# Tuning a minibinder against the UPF0235 protein F2P47_03105

The target is F2P47_03105, a UPF0235 protein from Alphaproteobacteria.

Target sequence, possibly one domain of the protein: MSSLPLRKLPDGVAVTIRVTPKGGADRIDGLGADAEGRSFLKLRVKDVPEKGKANAAVIKLLAKAWGFPPSAVEIAAGDTGRVKTVVLRGEGRYERLEAWFGALPE

Its site is strongly basic, with Arg18, Thr20, Arg27 and Arg44 on strands, and Lys22, Gly23, Gly24 and Arg82 in loops.

Starting 84-residue minibinder: DFEFGSRQEESVQDYVLDLLEQSPPGRWGRAAERVARRARALGVSRRRVLAVARYVARENVKDPRLKALLLRSFRRALRRVYSQ

Backbone model:
């Protein structure tokens, strides 16, 4: 049983994502895991990783999927590879995303 | 320019990116065979796997010698896997 790619924060939730740049579409692909069993939310974006365009597309995509304004979604430090940490600030955010992940199609 | 023809081809992109992140160049031959077998199981044609690998190489491998090695590894792997 894989754990969700969520970590509860004092004032929000952190989400581990993996972003495929130049992936032909801006889309959420679902859950995945690495060889060590660490889970992540798979995304792809049309934009290149350079110039910050990929990060803006990720924020826009997640904000829309989760139902929050883009300003609530932030990419935290350590964004040099395909695996990134996204933070969603606010009360009840962990529980909100836990439910969202539980509703993902297979 | 390049366009994916299916969701299965997008998965092949992910497999090639995984290969680049997880395998040193000396292991690309075996790793490319694993990618080829997974792609064949998804129903992706040999020609389309090679097209995706070329796209990934173009976008992610700057050293021309390593780019050539990657593409040779895929051509050989695809020949072996898709000839059966």
């Amino acid at each position: 049983m894989s754990s969700l790619p969520l970590r509860k924060l004092p004032d929000g939730v952190a989400v581990t994502i993996r972003v495929t740049p130049k992936g032909g579409a801006d889309r959420i692909d679902g859950l995945g895991a690495d060889a060590e069993g660490r889970s992540f939310l798979k995304l792809r974006v049309k934009d290149v990783p350079e110039k910050g365009k990929a990060n803006a597309a990720v924020i826009k995509l997640l904000a829309k999927a989760w139902g929050f304004p883009p300003s609530a979604v932030e990419i935290a430090a350590g964004d040099t590879g395909r695996v990134k940490t996204v933070v969603l600030r606010g009360e009840g955010r962990y529980e909100r995303l836990e439910a969202w992940f539980g509703a993902l199609p297979e | 320019d390049f366009e994916f023809g299916s969701r299965q081809e997008e998965s092949v992109q992910d497999y090639v990116l995984d290969l680049l992140e997880q395998s040193p160049p000396g292991r690309w031959g075996r790793a490319a065979e694993r990618v080829a077998r997974r792609a064949r199981a998804l129903g992706v044609s040999r020609r389309r796997v090679l097209a995706v690998a070329r796209y990934v190489a173009r976008e992610n491998v700057k050293d021309p010698r390593l780019k050539a090695l990657l593409l040779r590894s895929f051509r050989r792997a695809l020949r072996r896997v898709y000839s059966q």

The binder's first helix faces the target arginines with Glu10, Asp14, Asp18 and Glu21, while its third helix meets target Lys22. Every structure and binding effect described here comes from computation, not measurement. Each round modifies the baseline, the best design so far, and is compared with it.

## 1. E10Q/D14W

E10Q/D14W is predicted to weaken binding greatly. In the baseline, binder Glu10 forms salt bridges with target Arg27 and Arg44, while binder Asp14 pairs with target Arg18 and Arg44 and hydrogen-bonds to Thr20. The variant cannot be placed reliably, plausibly because both charges disappear and a bulky indole enters a polar patch.

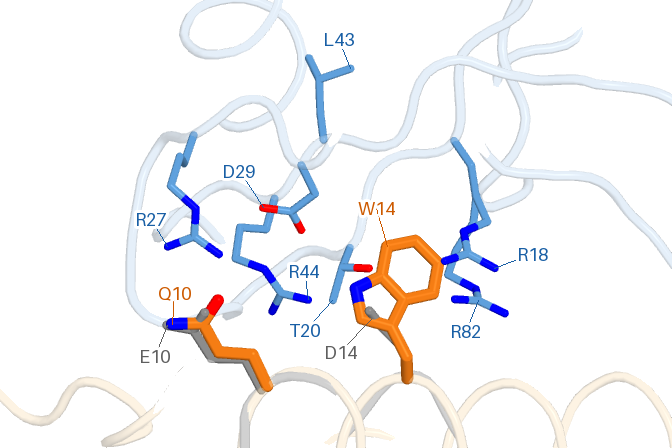
D14W and E10Q overlaid on the baseline pose near target Arg18, Arg27 and Arg44, with old side chains gray, new ones orange and target residues blue. Here and below, any dashes link polar atoms that lie close in one sampled model; the text goes by what most predictions agree on, which may be fewer bonds.

## 2. N60L/L66K

N60L/L66K brings a large predicted gain and becomes the baseline. Binder Asn60, in helix 3, has no lasting target contact, whereas leucine rests against target Pro21, Lys22 and Pro49. Proline rings and the lysine's methylene groups offer nonpolar surface that suits leucine.

Elsewhere, binder Gln13 gains a hydrogen bond to the backbone of target Pro21, binder Glu21 settles against target Arg82, and binder Lys62 pairs with target Glu50. Position 66, in helix 4, stays off the interface, so Leu60 is the likelier cause, though it is not tested alone.

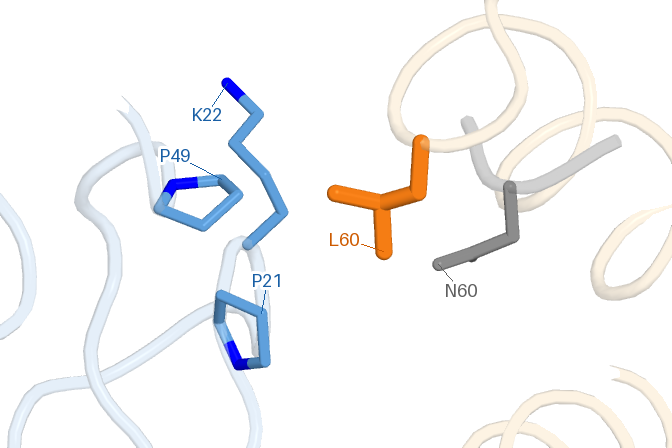
N60L with target Pro21, Lys22 and Pro49.

## 3. E21K/L60F

E21K/L60F is expected to hurt badly. Lysine puts a positive charge where binder Glu21 pairs with target Arg82, and phenylalanine may be too large for Leu60's place beside the target prolines. No dependable complex emerges, and either substitution could be responsible.

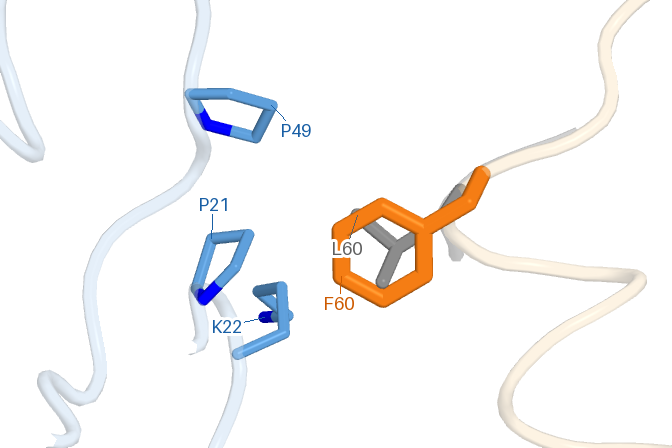
L60F overlaid on the baseline pose beside target Pro21, Lys22 and Pro49.

## 4. R7I/E10A/L17A/L60M

The R7I/E10A/L17A/L60M variant is a much poorer predicted binder. The alanines remove the binder's Glu10 carboxylate and most of Leu17, which leans on target Arg82. Binder Arg7, lying against target Arg27, and Leu60 change too. The binding mode becomes uncertain, perhaps because so much of the interface is disturbed at once.

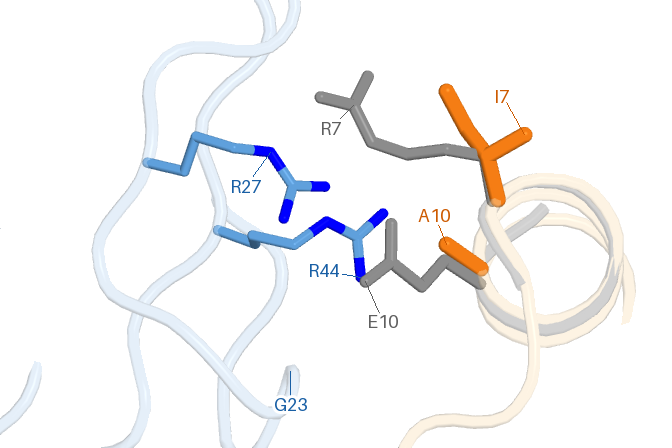
E10A and R7I overlaid on the baseline pose near target Gly23, Arg27 and Arg44.

## 5. G5R/Q8R

G5R/Q8R is predicted to strengthen binding and is carried forward. Neither binder position 5, in the opening loop, nor position 8, in helix 1, holds a target contact before or after. The contacts do not explain this gain.

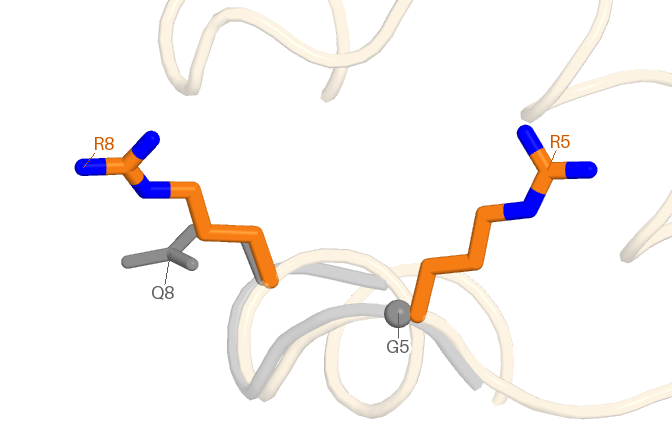
G5R and Q8R, with no target residue near enough to draw.

## 6. Q13L/A36V/G43R/R76E

Q13L/A36V/G43R/R76E gives a large predicted loss. Binder Gln13, in helix 1, sits against target Thr20 and hydrogen-bonds to target Arg44 and the backbone of Pro21 and Lys22. A leucine side chain cannot make those bonds, which may be why no convincing pose is found. The other positions lie off the baseline interface but could affect the fold.

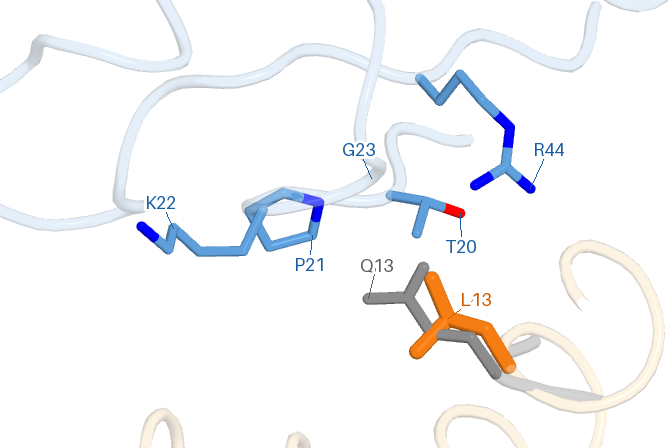
Q13L overlaid on the baseline pose among target Thr20, Pro21, Lys22 and Arg44.

## 7. E3K/S11D

E3K/S11D leaves predicted binding essentially unchanged, so the baseline stays. Binder positions 3, in the opening loop, and 11, in helix 1, do not engage the target in either form. Binder Asp14 picks up a salt bridge to target Arg82, without evident benefit.

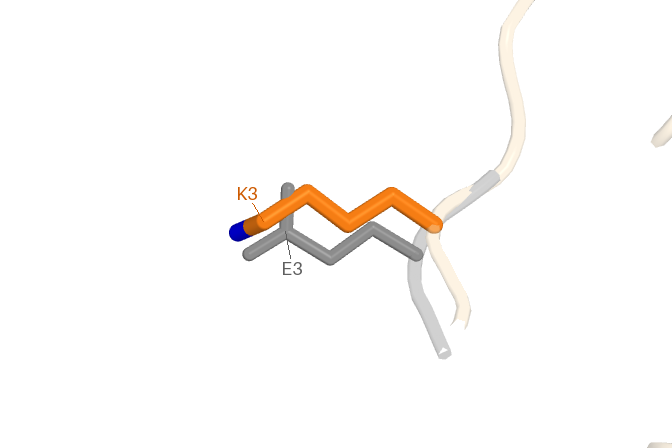
E3K, with no target residue within drawing range.

## 8. R7F/L17D

R7F/L17D is predicted to diminish binding sharply. Removing binder Arg7 from beside target Arg27 and adding an acid near target Arg82 looks attractive on charge alone, yet the variant has no trustworthy pose. Both original side chains lie against those arginines, so their packing may matter more than simple charge matching.

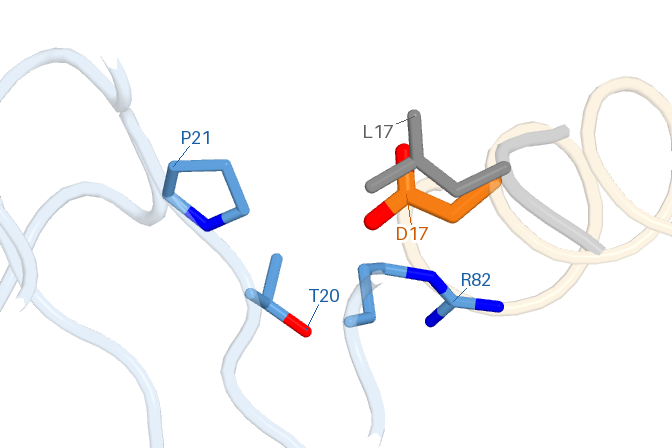
L17D overlaid on the baseline pose near target Thr20, Pro21 and Arg82.

## 9. E3K/S11D/L78A/R80E

E3K/S11D/L78A/R80E is expected to help, and all four substitutions join the baseline. None makes a persistent target contact, though binder Asp14 again reaches target Arg82. Since E3K/S11D produces that bridge without a gain in round 7, the helix 4 pair L78A/R80E appears to make the difference, alone or together with them. The contacts do not show how.

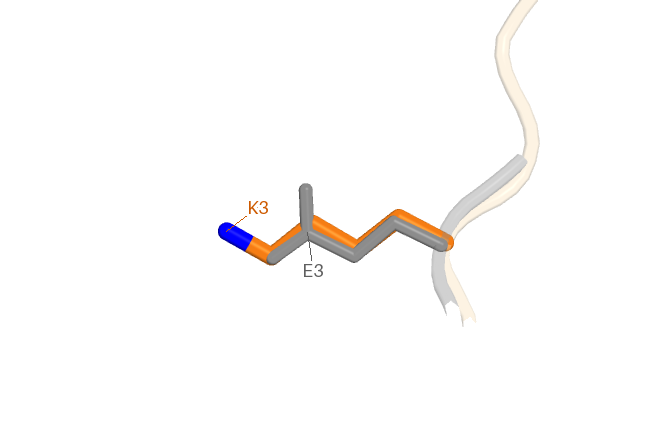
E3K, with no target residue close enough to show.

## 10. R7M/D18R

A steep predicted loss follows R7M/D18R. Binder Asp18 forms a salt bridge with target Arg82, so arginine here probably turns attraction into repulsion. Methionine also replaces the binder side chain next to target Arg27. The resulting complex is too uncertain to interpret.

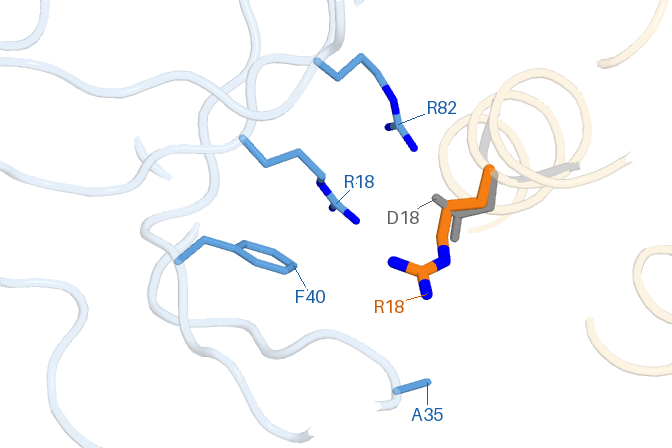
D18R overlaid on the baseline pose near target Arg18 and Arg82.

## 11. R7W/Q13F

R7W/Q13F is predicted to weaken binding severely. Binder Trp7 loses the contact that arginine makes with target Arg27. Binder Phe13 lies against target Thr20 and Lys22 but makes none of glutamine's hydrogen bonds. A new bond from binder Glu21 to the backbone of target Arg82 apparently cannot compensate.

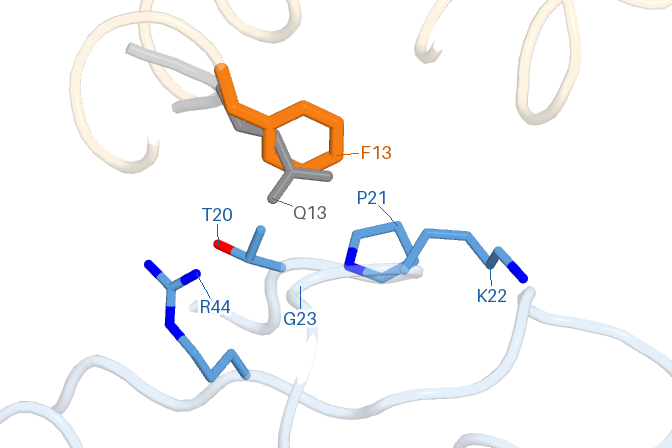
Q13F with target Thr20, Pro21, Lys22 and Arg44.

## 12. F4P/E33R

F4P/E33R makes a far poorer predicted binder. Binder Phe4 covers target Gly23 and Gly24, whose lack of side chains lets a flat ring approach the backbone. Proline loses that contact, and binder Arg7 no longer rests on target Arg27. Position 33, in helix 2, remains off the interface, making F4P the stronger suspect.

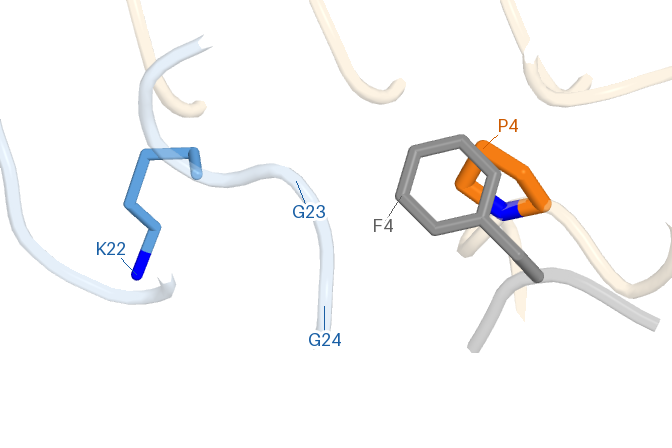
F4P with target Lys22, Gly23 and Gly24.

## 13. E10N/L17V/D18A/E21D

E10N/L17V/D18A/E21D is expected to hurt greatly. Binder Asn10 and Ala18 lack the charges that pair with target Arg27 and Arg82, respectively, while binder Val17 and Asp21 have less reach toward Arg82. Lost charge and shorter side chains could both explain why no clear binding mode appears.

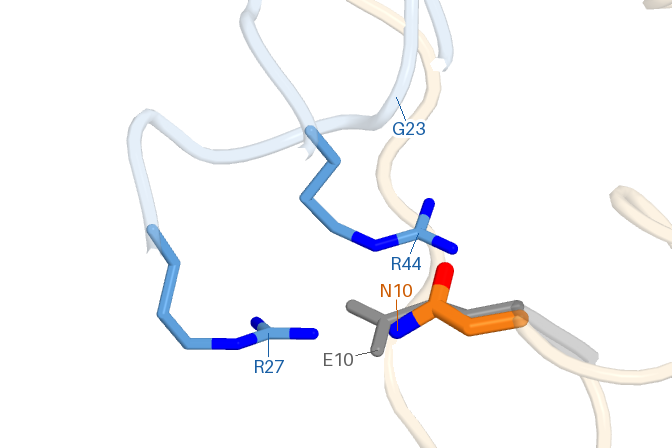
E10N overlaid on the baseline pose near target Gly23, Arg27 and Arg44.

## 14. L17W/E59Y

L17W/E59Y produces a large predicted loss. Binder Trp17 keeps leucine's contact with target Arg82 and adds Thr20 and Pro21. Binder Tyr59, in helix 3, still touches target Lys22 but gives up the salt bridge.

Meanwhile, binder Leu60 loses target Pro21 and Lys22, and binder Asp14 loses its bridge to target Arg82. The larger rings seem to be accommodated at the expense of more useful interactions.

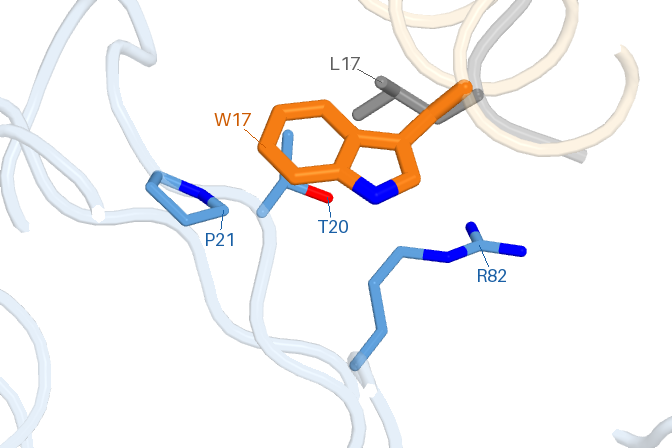
L17W with target Thr20, Pro21 and Arg82.

## 15. Y55K/K62A

Y55K/K62A is predicted to diminish binding drastically. Binder Tyr55, in helix 3, lies along target Lys22 and hydrogen-bonds to its backbone, whereas lysine would bring like charges together. K62A removes the binder loop's salt bridge to target Glu50. Either could account for the lack of a reliable pose.

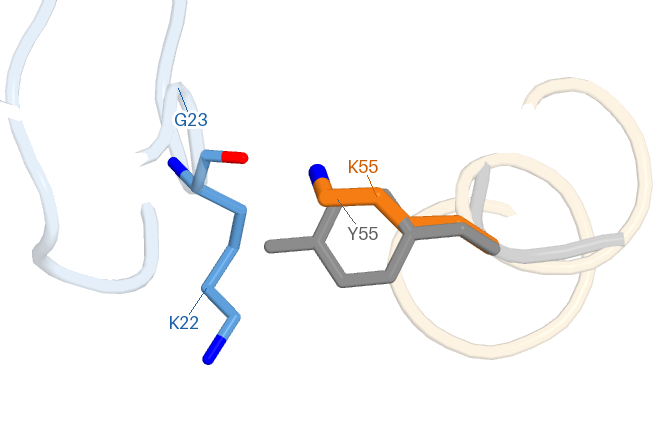
Y55K overlaid on the baseline pose beside target Lys22 and Gly23.

## 16. D14E/L17Y/E21D/E59K

With D14E/L17Y/E21D/E59K, the design is a much poorer predicted binder. Binder positions 14 and 21 stay acidic but change length, which may misalign their salt bridges. Binder Tyr17 adds bulk by target Arg82, and binder Lys59 reverses the charge facing target Lys22. The pose is uncertain, and these effects cannot be separated.

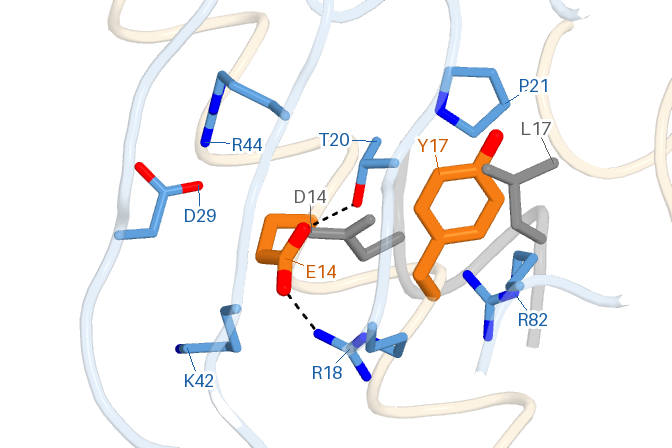
D14E and L17Y with target Arg18, Thr20, Arg44 and Arg82.

## 17. F4L/Q13R

F4L/Q13R is expected to hurt severely. Leucine replaces the binder's flat ring over the target glycines, and arginine puts a long, positive side chain where binder Gln13 bonds to target Arg44. Poorer fit and repulsion are both plausible, though no credible complex is available to check.

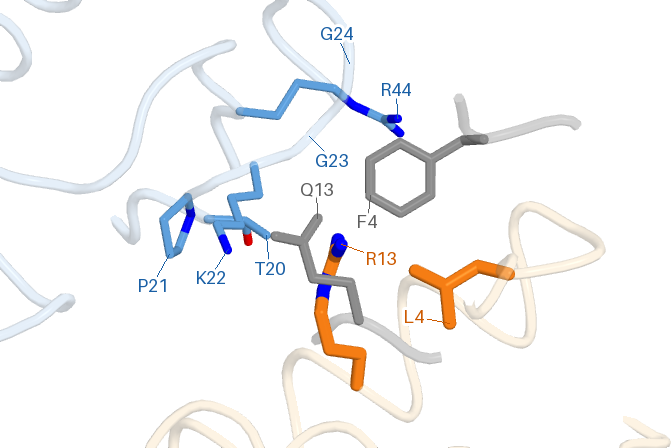
Q13R and F4L with target Thr20, Gly23, Gly24 and Arg44.

## 18. Y15L/L60V/S73D/A78L

Y15L/L60V/S73D/A78L brings a heavy predicted loss. Binder Val60 loses leucine's hold on target Pro21, Lys22 and Pro49, presumably because it is too short. The links from binder Gln13 to target Pro21 and binder Lys62 to target Glu50, both gained in round 2, also vanish.

Binder Asp18 gains a bridge to target Arg18, but binder Asp14 approaches the like-charged target Asp29. The other substituted positions stay off the interface, although they may act indirectly.

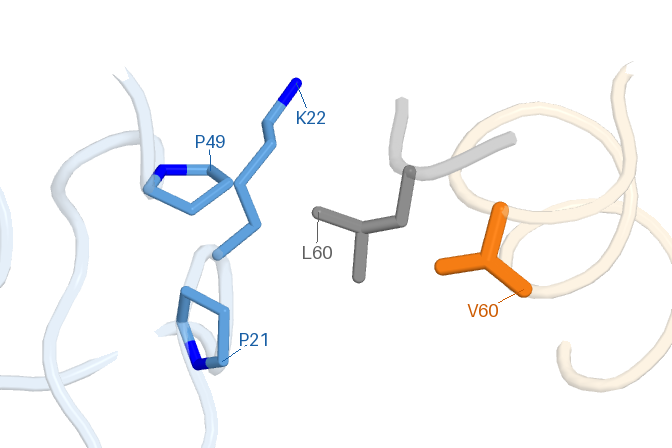
L60V with target Pro21, Lys22 and Pro49.

## 19. Q13H/E80R

Q13H/E80R is predicted to weaken binding. Binder His13 keeps the hydrogen bond to the backbone of target Lys22 but loses glutamine's contacts with Thr20, Pro21 and Arg44. That partial mimicry may explain why the loss is milder than in other rounds altering Gln13. E80R undoes a round 9 substitution off the interface and could also contribute.

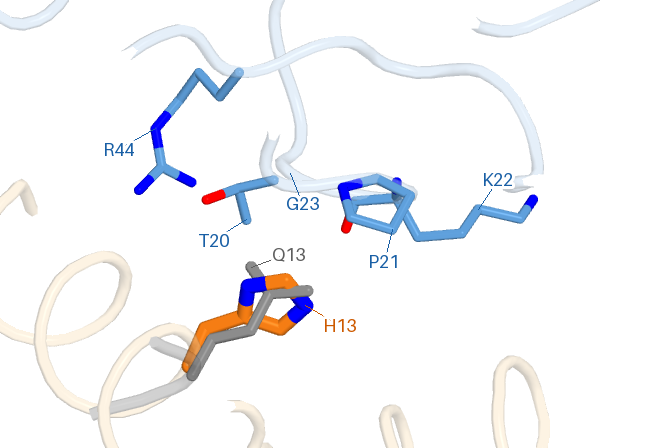
Q13H with target Thr20, Pro21, Lys22 and Arg44.

## What this target wants

The best design comes from round 9. It carries E3K/G5R/Q8R/S11D/N60L/L66K/L78A/R80E and is a far better predicted binder than the start, with a confidently modelled interface.

Final sequence: DFKFRSRREEDVQDYVLDLLEQSPPGRWGRAAERVARRARALGVSRRRVLAVARYVARELVKDPRKKALLLRSFRRAAREVYSQ

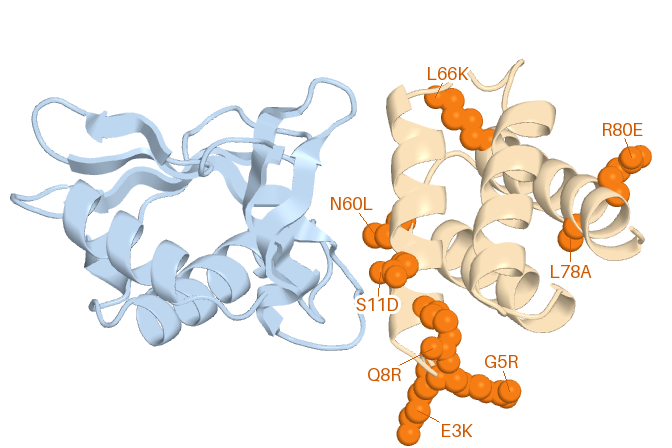
The final complex, with the target pale blue, the binder pale orange and side chains that differ from the start as orange spheres.

The predictions favor an acidic face on binder helix 1, with Glu10, Asp14, Asp18 and Glu21 meeting the target arginines. On the same helix, they favor glutamine at 13 for hydrogen bonds to the target backbone, and leucine at 17 against target Arg82.

Around the target loop from Pro21 to Gly24, they favor a close fit. Binder Phe4 covers the glycines, binder Tyr55 and Glu59 hold target Lys22, and binder Leu60 fills the nonpolar patch by target Pro21 and Pro49. Binder Lys62 pairs with target Glu50, and binder Arg7 lies against target Arg27 despite their like charge.

The predictions disfavor variants that neutralize, reverse or resize the interface acids, replace Gln13, remove the rings at 4 or 55, or swap out Arg7, Leu17 or Leu60. Since every round combines substitutions, these preferences for individual positions remain inferences.